# Side-chain replacements in a minibinder against an ECF sigma factor

A binder at this site has to cover exposed aromatic and aliphatic side chains while accommodating the charged groups around them, most of which are acidic. The site is a largely helical surface of an ECF-subfamily RNA polymerase sigma-70 factor from a Clostridiales bacterium. All structures and binding effects here are computed predictions, not experimental findings.

Target sequence: MPEAEVIYDQYKDLVFGYLIRLCRNRDLAEDLTQETFYAAIRQWDTFRKDSDTGTWLCSIARNQYYLLLRKADKQRKLLEKQQAEAAEDDFTEKLMDRITAFDAYKILHRLKEPYREILTMRLFSELGYREIGELFERSEDWARVMCFRAKRMIVEQMKEETKNE

Starting binder sequence: SLLELLEELHEYAKALRREYRRERRKGRGGIFTEEVVSRRFLEFLEKKGVPLTPKVLSLYEFYVRDFMFFRERSNA

In silico complex, binder last:
């Protein structure tokens, strides 16, 4: 049984690098790194040697971030329901500057899973298609198709927002 | 149990990070040297009355290293 501090030293930079790319938020990536290793320590005895330890740790990190987004999405949807029942709040698509760093994060956040995660891994975490496929227990070609679809979904979302100007 | 200790130690580590962030905003983040952090975690374990078995020391080392890595990244 490897010791927790040894595993941490070996993989901390990999996990943090993955999370910083996924979150685009340093403080959140720092917190999720800690939560990832905490979860890994709790699950260590159930870890199967079918996959690489680094891949396993990144899958835990992904799950931690995904759970965080689901909670935030639930809160956002509740607020949207309340606002939709209030007086008309016409936030129009007449904004000239549609893409800032925050807006790009917002667009990626609204993508359906697994597309948001796959595209984030590919573009920001610098994971190859083979590695993405391994994380999802699928082929390299599957990951290529999923990334293609995710890019197309972003283009369609951008067209819908522009169309409503 | 060891699992209960891990949970309590994890909550303590999160609280210590919040304390660091508050002190850093006041310009006093430098008081969190590795020596100070190590002492804080050891004092927590002493208060719990837990024997310092190899498994407990491994968790202690993990949280000290995690804190120092966090501090390094926060200063970058």
């Amino acid at each position: 049984m490897p010791e927790a501090e040894v595993i941490y030293d070996q993989y901390k930079d990999l996990v943090f690098g993955y999370l910083i790319r996924l979150c685009r938020n340093r403080d959140l990536a720092e917190d999720l790194t800690q939560e990832t290793f905490y979860a890994a320590i709790r699950q260590w005895d159930t870890f199967r040697k079918d996959s690489d330890t680094g891949t396993w740790l990144c899958s835990i990190a992904r799950n931690q971030y995904y759970l965080l987004l689901r909670k935030a999405d639930k809160q956002r949807k509740l607020l949207e329901k309340q606002q939709a029942e209030a007086a008309e709040d016409d936030f129009t698509e007449k904004l000239m500057d549609r893409i800032t760093a925050f807006d790009a994060y917002k667009i990626l956040h609204r993508l359906k899973e697994p597309y948001r995660e796959i595209l984030t891994m590919r573009l920001f975490s610098e994971l190859g298609y083979r590695e993405i496929g391994e994380l999802f227990e699928r082929s390299e070609d599957w990951a290529r198709v999923m990334c293609f679809r995710a890019k197309r979904m972003i283009v369609e979302q951008m067209k819908e927002e522009t169309k409503n100007e | 149990s060891l699992l209960e200790l891990l949970e309590e130690l994890h909550e303590y580590a999160k609280a210590l990070r919040r304390e660091y962030r508050r002190e850093r905003r006041k310009g006093r983040g430098g008081i969190f040297t590795e020596e100070v952090v190590s002492r804080r975690f050891l004092e927590f374990l002493e208060k719990k009355g837990v024997p310092l078995t190899p498994k407990v020391l491994s968790l202690y080392e993990f949280y000290v290293r995690d804190f120092m890595f966090f501090r390094e990244r926060s200063n970058a």

The 76-residue binder meets the target with helices 1 and 3. Each mutant is built from and compared with the parent, the best design up to that point. Replacements are always in the binder.

## Y60K+F69D

In helix 3, binder Y60 has no lasting contact with the target, while F69 lies against target Y8, K12 and F16. When introduced into this binder, the pair is predicted to improve binding.

D69 gives up target F16 but hydrogen-bonds to Y8 and forms a salt bridge with K12. Binder K60 stays out of contact, so these polar interactions are the likelier cause. This mutant becomes the parent.

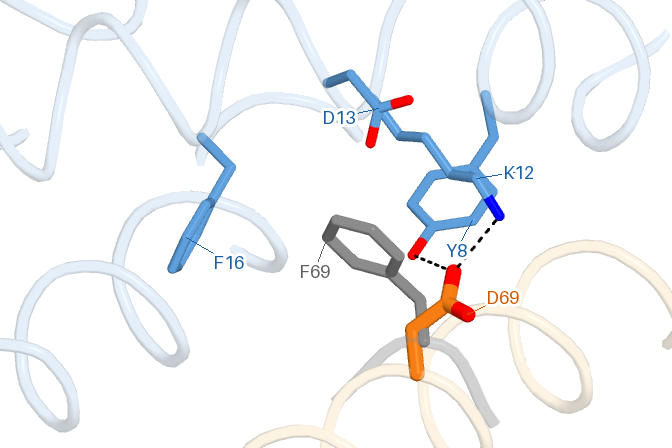
F69D beside target Y8, K12, D13 and F16, with the old side chain gray, the new one orange and target residues blue. Only one of the repeated predictions is pictured each time, with dashes for its possible hydrogen bonds; the text goes by what most predictions agree on, which may be fewer bonds.

## D69F+A76S

Binder D69, which engages target Y8 and K12, reverts to phenylalanine, and A76, which grazes target R26, becomes serine. In our computational screen, the pair is predicted to weaken binding.

F69 regains target F16 but loses the hydrogen bond and salt bridge, while S76 adds nothing new. This supports a preference for aspartate at binder position 69.

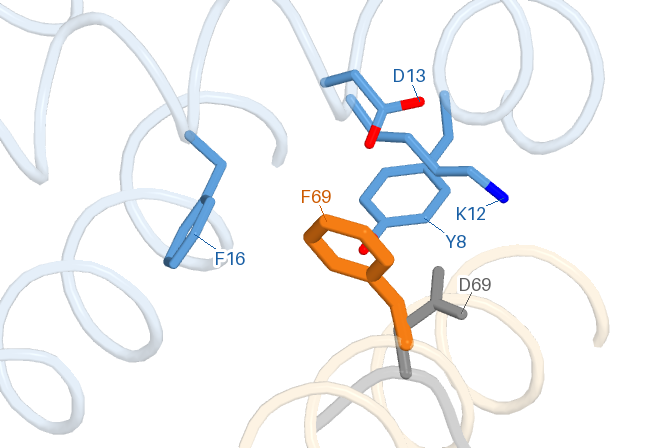
D69F beside target Y8, K12, D13 and F16.

## F62I+R65K

Binder F62 nestles among target A4, E5, Y8, F37 and I41. Binder R65 runs along target E5 and Y8 and pairs with D9. When you put both replacements into the binder, predicted affinity falls sharply.

No reliable bound arrangement emerges. A shorter, branched isoleucine may fill the ring's space poorly, though the lysine could also contribute.

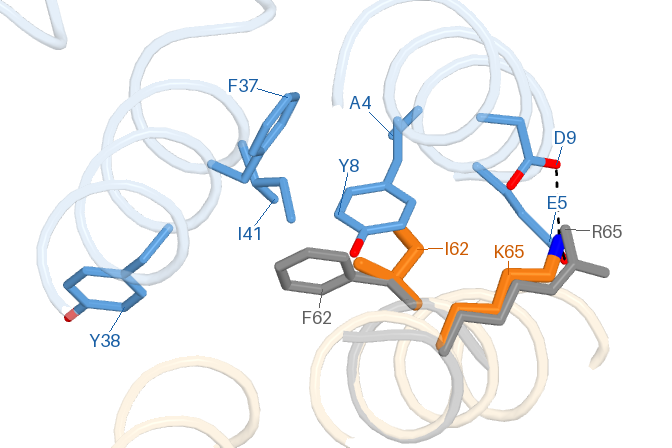
F62I+R65K among target A4, E5, Y8, D9, F37 and I41.

## H10M+R17S+E61A+R65N

In helix 1, binder H10 touches target Q34 and Y38 and hydrogen-bonds to E35, while binder R17 pairs with target D31. In helix 3, E61 rests on target E5 and R65 pairs with target D9. Introduced together, these replacements are predicted to impair binding severely.

The binder cannot be placed with confidence, plausibly because both helices lose partners for the target's carboxylates.

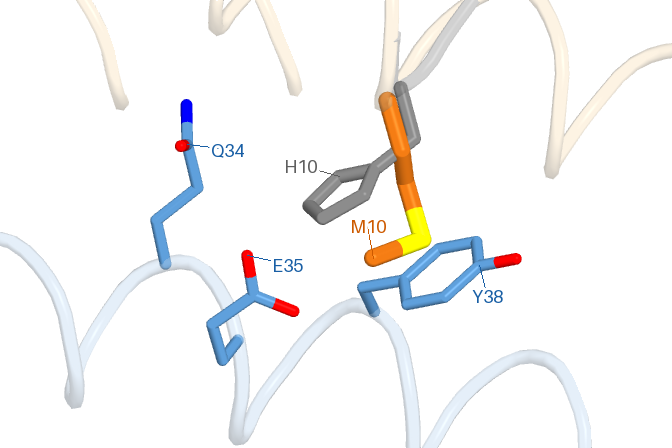
H10M, overlaid on the parent's pose, with target Q34, E35 and Y38.

## E7I+E61K+D66I+D69L

These replacements remove binder acids: E7 pairs with target R42, E61 touches target E5, D66 hydrogen-bonds to target Q34, and D69 engages target Y8 and K12. Our screen predicts much weaker binding.

The complex is too uncertain to read contacts from. Aliphatic side chains cannot reproduce the parent's polar bonds, which may explain the loss.

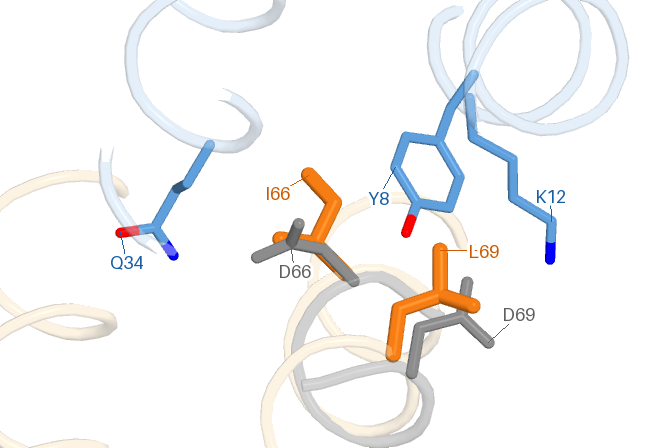
D66I+D69L, overlaid on the parent's pose, with target Y8, K12 and Q34.

## E61K+F62Y

Binder E61 leans on target E5, and F62 occupies the patch around target Y8, F37 and I41. When you put in lysine and tyrosine, predicted affinity falls.

Both keep their predecessors' contacts, but the salt bridges from binder E7 to target R42 and from binder R17 to target D31 disappear. The added hydroxyl may sit poorly in a largely nonpolar patch and shift the binder, although its effect is not isolated.

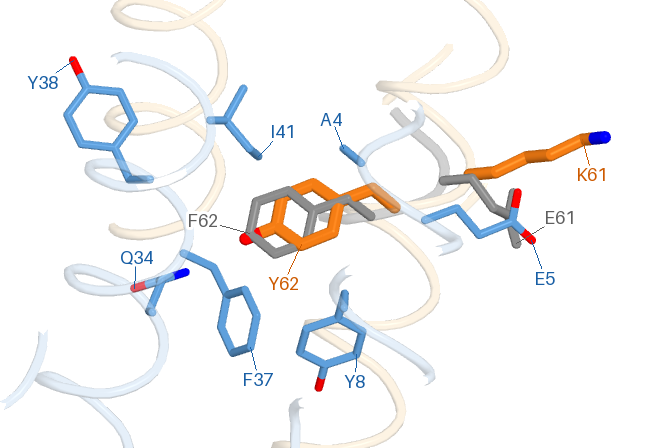
E61K+F62Y among target A4, E5, Y8, F37 and I41.

## L6I+K14S+D69E+R73K

Binder L6 touches target Y38, I41 and R42. Binder K14 pairs with target E35 and D69 with target K12, while R73 covers target F16 and bridges to D13 and E30. In this binder, the set is predicted to impair binding greatly.

No dependable pose results. Apart from K14S, the replacements look conservative, but they alter branching or reach, so geometry may matter alongside charge.

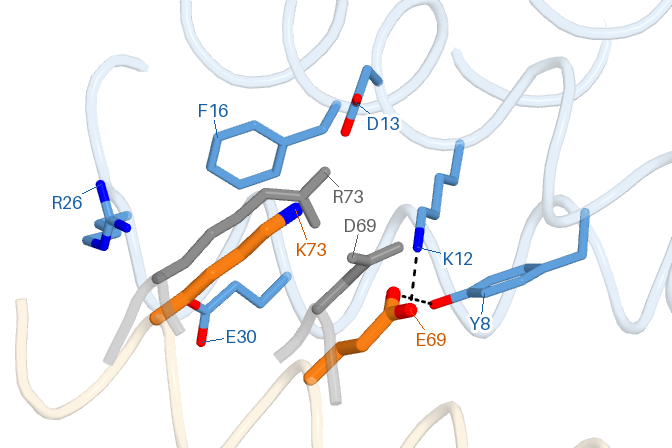
D69E+R73K with target Y8, K12, D13, F16, R26 and E30.

## H10K+R17Y+S58H+A76Q

Binder H10 hydrogen-bonds to target E35, R17 pairs with target D31, and A76 brushes target R26. Binder S58 hydrogen-bonds to target E5 and the A4 backbone. In our screen, this mutant is predicted to bind far more weakly.

Its placement is unresolved. Histidine may be too bulky where serine approaches the target backbone, and tyrosine cannot replace arginine's charge.

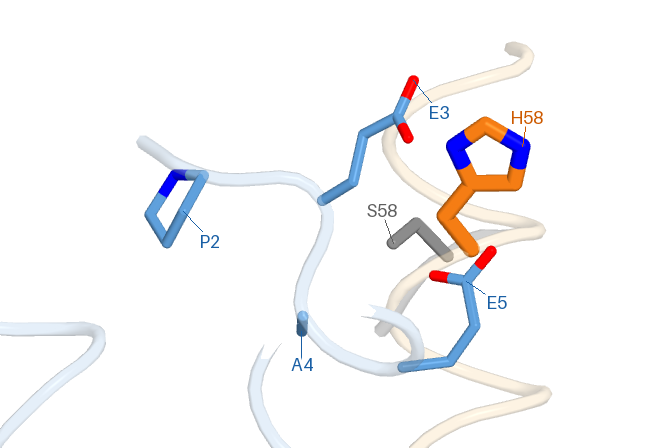
S58H, overlaid on the parent's pose, with target P2, E3, A4 and E5.

## R65K+D69L

Binder R65 forms a salt bridge with target D9, and D69 bonds to target Y8 and K12. When you make both replacements, expected affinity drops.

K65 pairs with both target E5 and D9, whereas L69 merely rests against target K12, so losing the aspartate is the likelier cost. Since R65K allows a defined pose here, F62I looks more responsible for the larger loss in F62I+R65K.

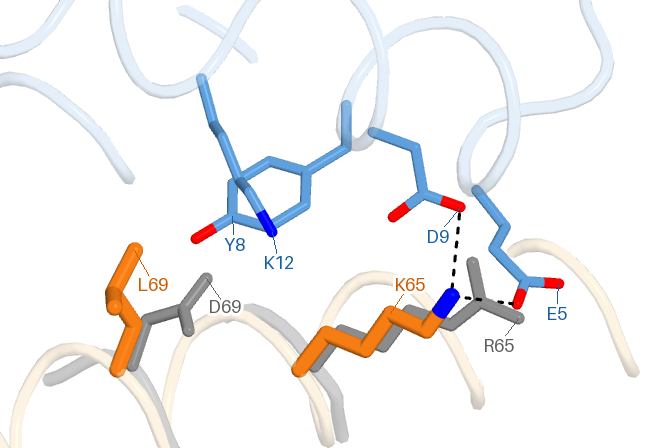
R65K+D69L with target E5, Y8, D9 and K12.

## L42R+E61F+F62S+D66L

Binder L42, in helix 2, has no stable target contact. E61 touches target E5, F62 fills the nonpolar patch, and D66 hydrogen-bonds to target Q34. Once introduced, these replacements are predicted to impair binding severely.

The model finds no convincing complex. Serine probably leaves the patch uncovered and leucine cannot keep the hydrogen bond, but their effects cannot be separated.

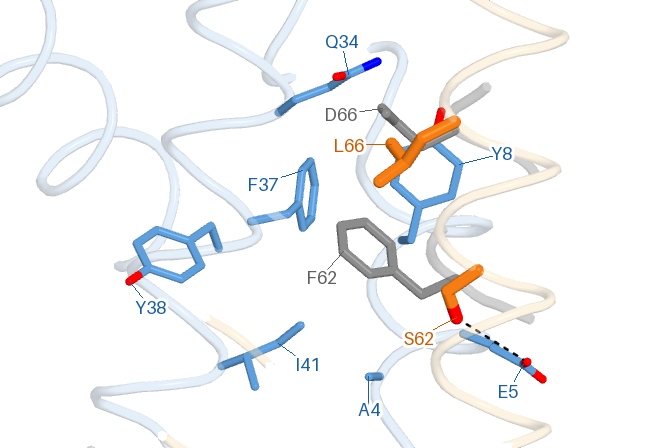
F62S+D66L among target Y8, Q34, F37, Y38 and I41.

## K47R+L59F+D66S+F70L

Binder K47, in helix 2, lies off the interface. In helix 3, L59 touches target M1 and I41, D66 meets target Y8 and Q34, and F70 rests on target E30. Our computational screen predicts stronger binding.

F59 covers target A4 and I41, S66 keeps the hydrogen bond to target Q34, and L70 reaches target D27 as well as E30. Binder R47 remains out of contact. Elsewhere, binder R17 gains a hydrogen bond to target Q34, while K14 loses its bridge to target E35.

A larger nonpolar side chain at 59 and less negative charge facing an acidic surface may both help, but no replacement is tested alone. All four carry forward into the new parent.

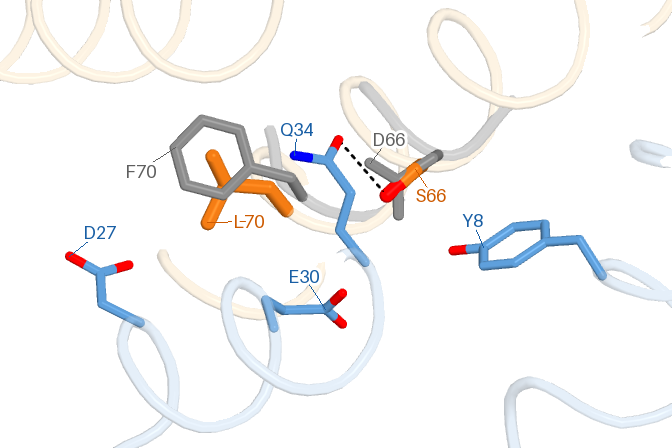
D66S+F70L with target Y8, D27, E30 and Q34.

## L3Q+R17K+P54E+R65M

Binder L3 and P54 only skim target R42 and E3, respectively, while binder R17 and R65 pair with target D31 and D9. When you put this set into the binder, predicted affinity falls.

Q3 hydrogen-bonds to target R42, and K17 shifts its salt bridge to target E30. M65 keeps the packing but cannot pair with target D9. That lost charge and the altered reach at 17 may outweigh the new bonds.

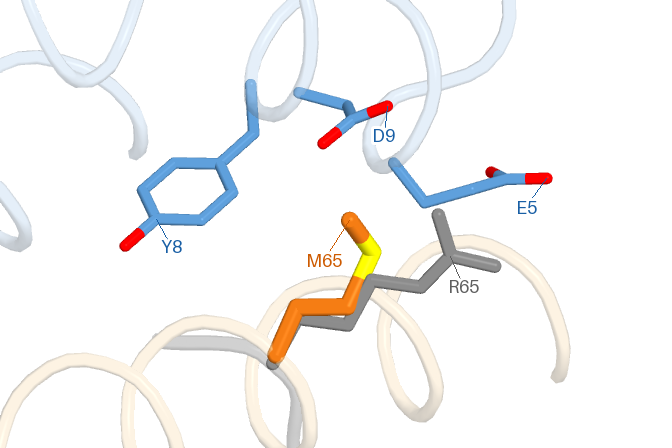
R65M with target E5, Y8 and D9.

## R24G+K55L+D69N+A76E

Binder R24 pairs with target D27, K55 touches target M1, D69 bonds to target Y8 and K12, and A76 grazes target R26. Introduced into this binder, the combination is predicted to impair binding.

N69 keeps the hydrogen bond to target Y8 but loses K12, again suggesting that the aspartate's charge matters. Binder G24 also loses its contact and may loosen helix 1. L55 still touches target M1, and a new bridge from E76 to target R26 apparently does not compensate.

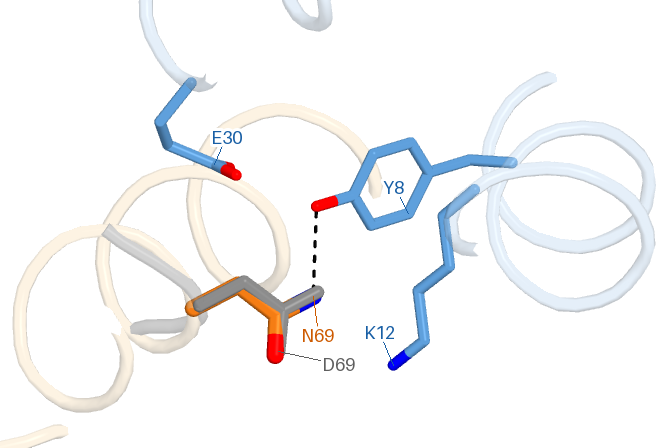
D69N with target Y8, K12 and E30.

## A13L+K55R

Binder A13, in helix 1, just reaches target Q34, and K55 lies against target M1. In our screen, the pair is predicted to weaken binding greatly.

L13 now presses on target Q34, binder H10 loses its contact with that glutamine, and R55 hardly meets target M1. Crowding around the glutamine is possible, but these modest changes do not fully explain so large a loss.

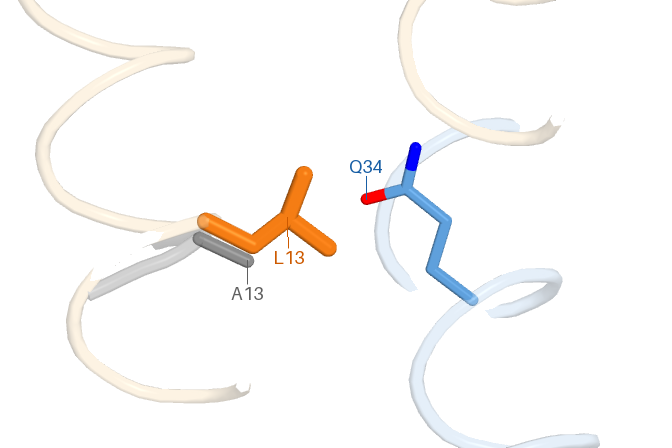
A13L beside target Q34.

## E7K+H10S+R17A+A76K

Binder E7 pairs with target R42, H10 contacts target Q34, E35 and Y38, R17 bonds to target D31 and Q34, and A76 skims target R26. When you make these replacements, computed affinity falls steeply.

No trustworthy pose remains. K7 would face a like charge, and the short side chains at 10 and 17 probably strip helix 1 of much of its grip.

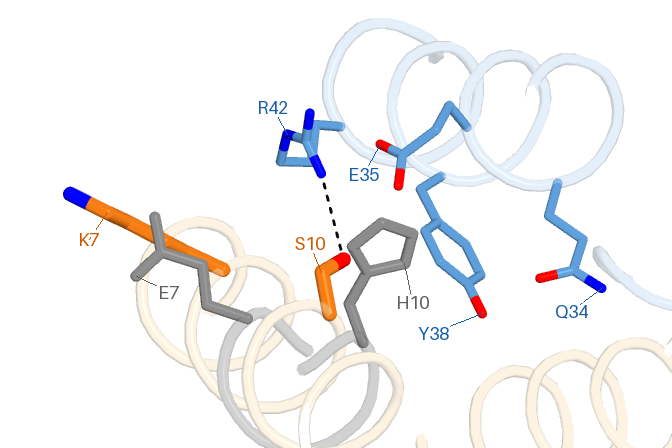
E7K+H10S with target Q34, E35, Y38 and R42.

## A13S+R21H+S66T+S74H

Binder A13 brushes target Q34, and S66 hydrogen-bonds to it. Binder R21 pairs with target D27 and D31, and S74 hydrogen-bonds to target D27. Together, the replacements are predicted to impair binding severely.

S13 gains a hydrogen bond to target Q34, but those from binder positions 17 and 66 vanish. H74 keeps its bond, while H21 makes neither salt bridge. The lost ion pairs and disturbed glutamine contacts are both plausible causes.

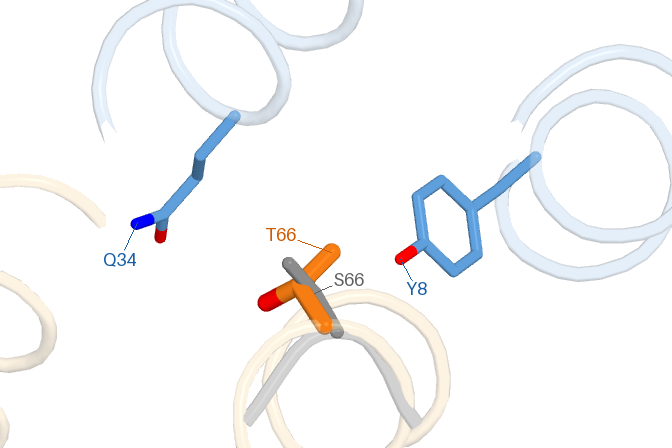
S66T with target Y8 and Q34, the parent overlaid on the mutant's pose.

## R24F+A76Q

Binder R24 pairs with target D27, and A76 lightly meets target R26. Our screen predicts that binding is essentially unchanged.

F24 has no persistent contact, Q76 remains marginal, and binder S74 loses its bond to target D27. These peripheral interactions appear dispensable. The parent is retained.

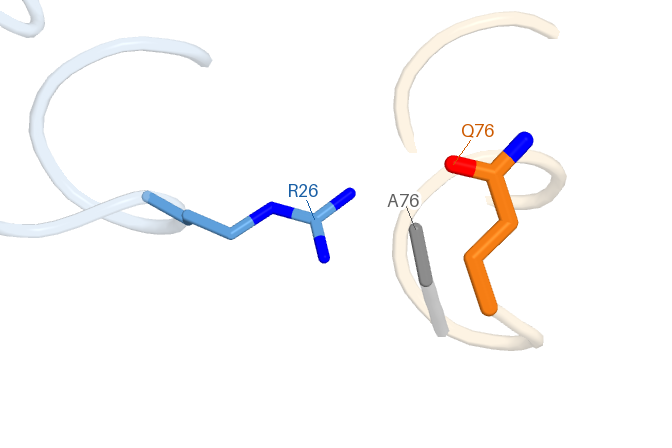
A76Q beside target R26.

## The resulting design and what the target favors

The best design is K47R+L59F+Y60K+D66S+F69D+F70L. It has a confidently modelled interface and is predicted to bind far better than the starting binder.

Final sequence: SLLELLEELHEYAKALRREYRRERRKGRGGIFTEEVVSRRFLEFLERKGVPLTPKVLSFKEFYVRSFMDLRERSNA

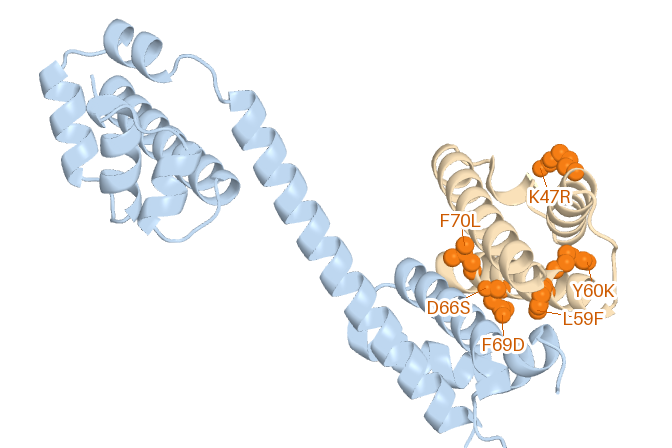
The final complex, with the target pale blue, the binder pale orange and side chains that differ from the start as orange spheres.

On binder helix 3, the predictions favor phenylalanine at 62 against target Y8, F37 and I41, a positive side chain at 65 for target D9, and aspartate at 69 for target Y8 and K12. Phenylalanine at 59, serine at 66 and leucine at 70 are favored as a group, with binder S58 and R73 retained.

On helix 1, they favor glutamate at 7 opposite target R42, histidine at 10 beside target E35 and Y38, alanine at 13, and arginines at 17 and 21 facing the acids around target D31. Binder positions 24 and 76 appear more tolerant.

Every mutant combines replacements, so these preferences are inferences. The predictions argue against shrinking or hydroxylating binder F62, neutralizing D69, removing the central partners of the target's carboxylates, and adding bulk around target Q34.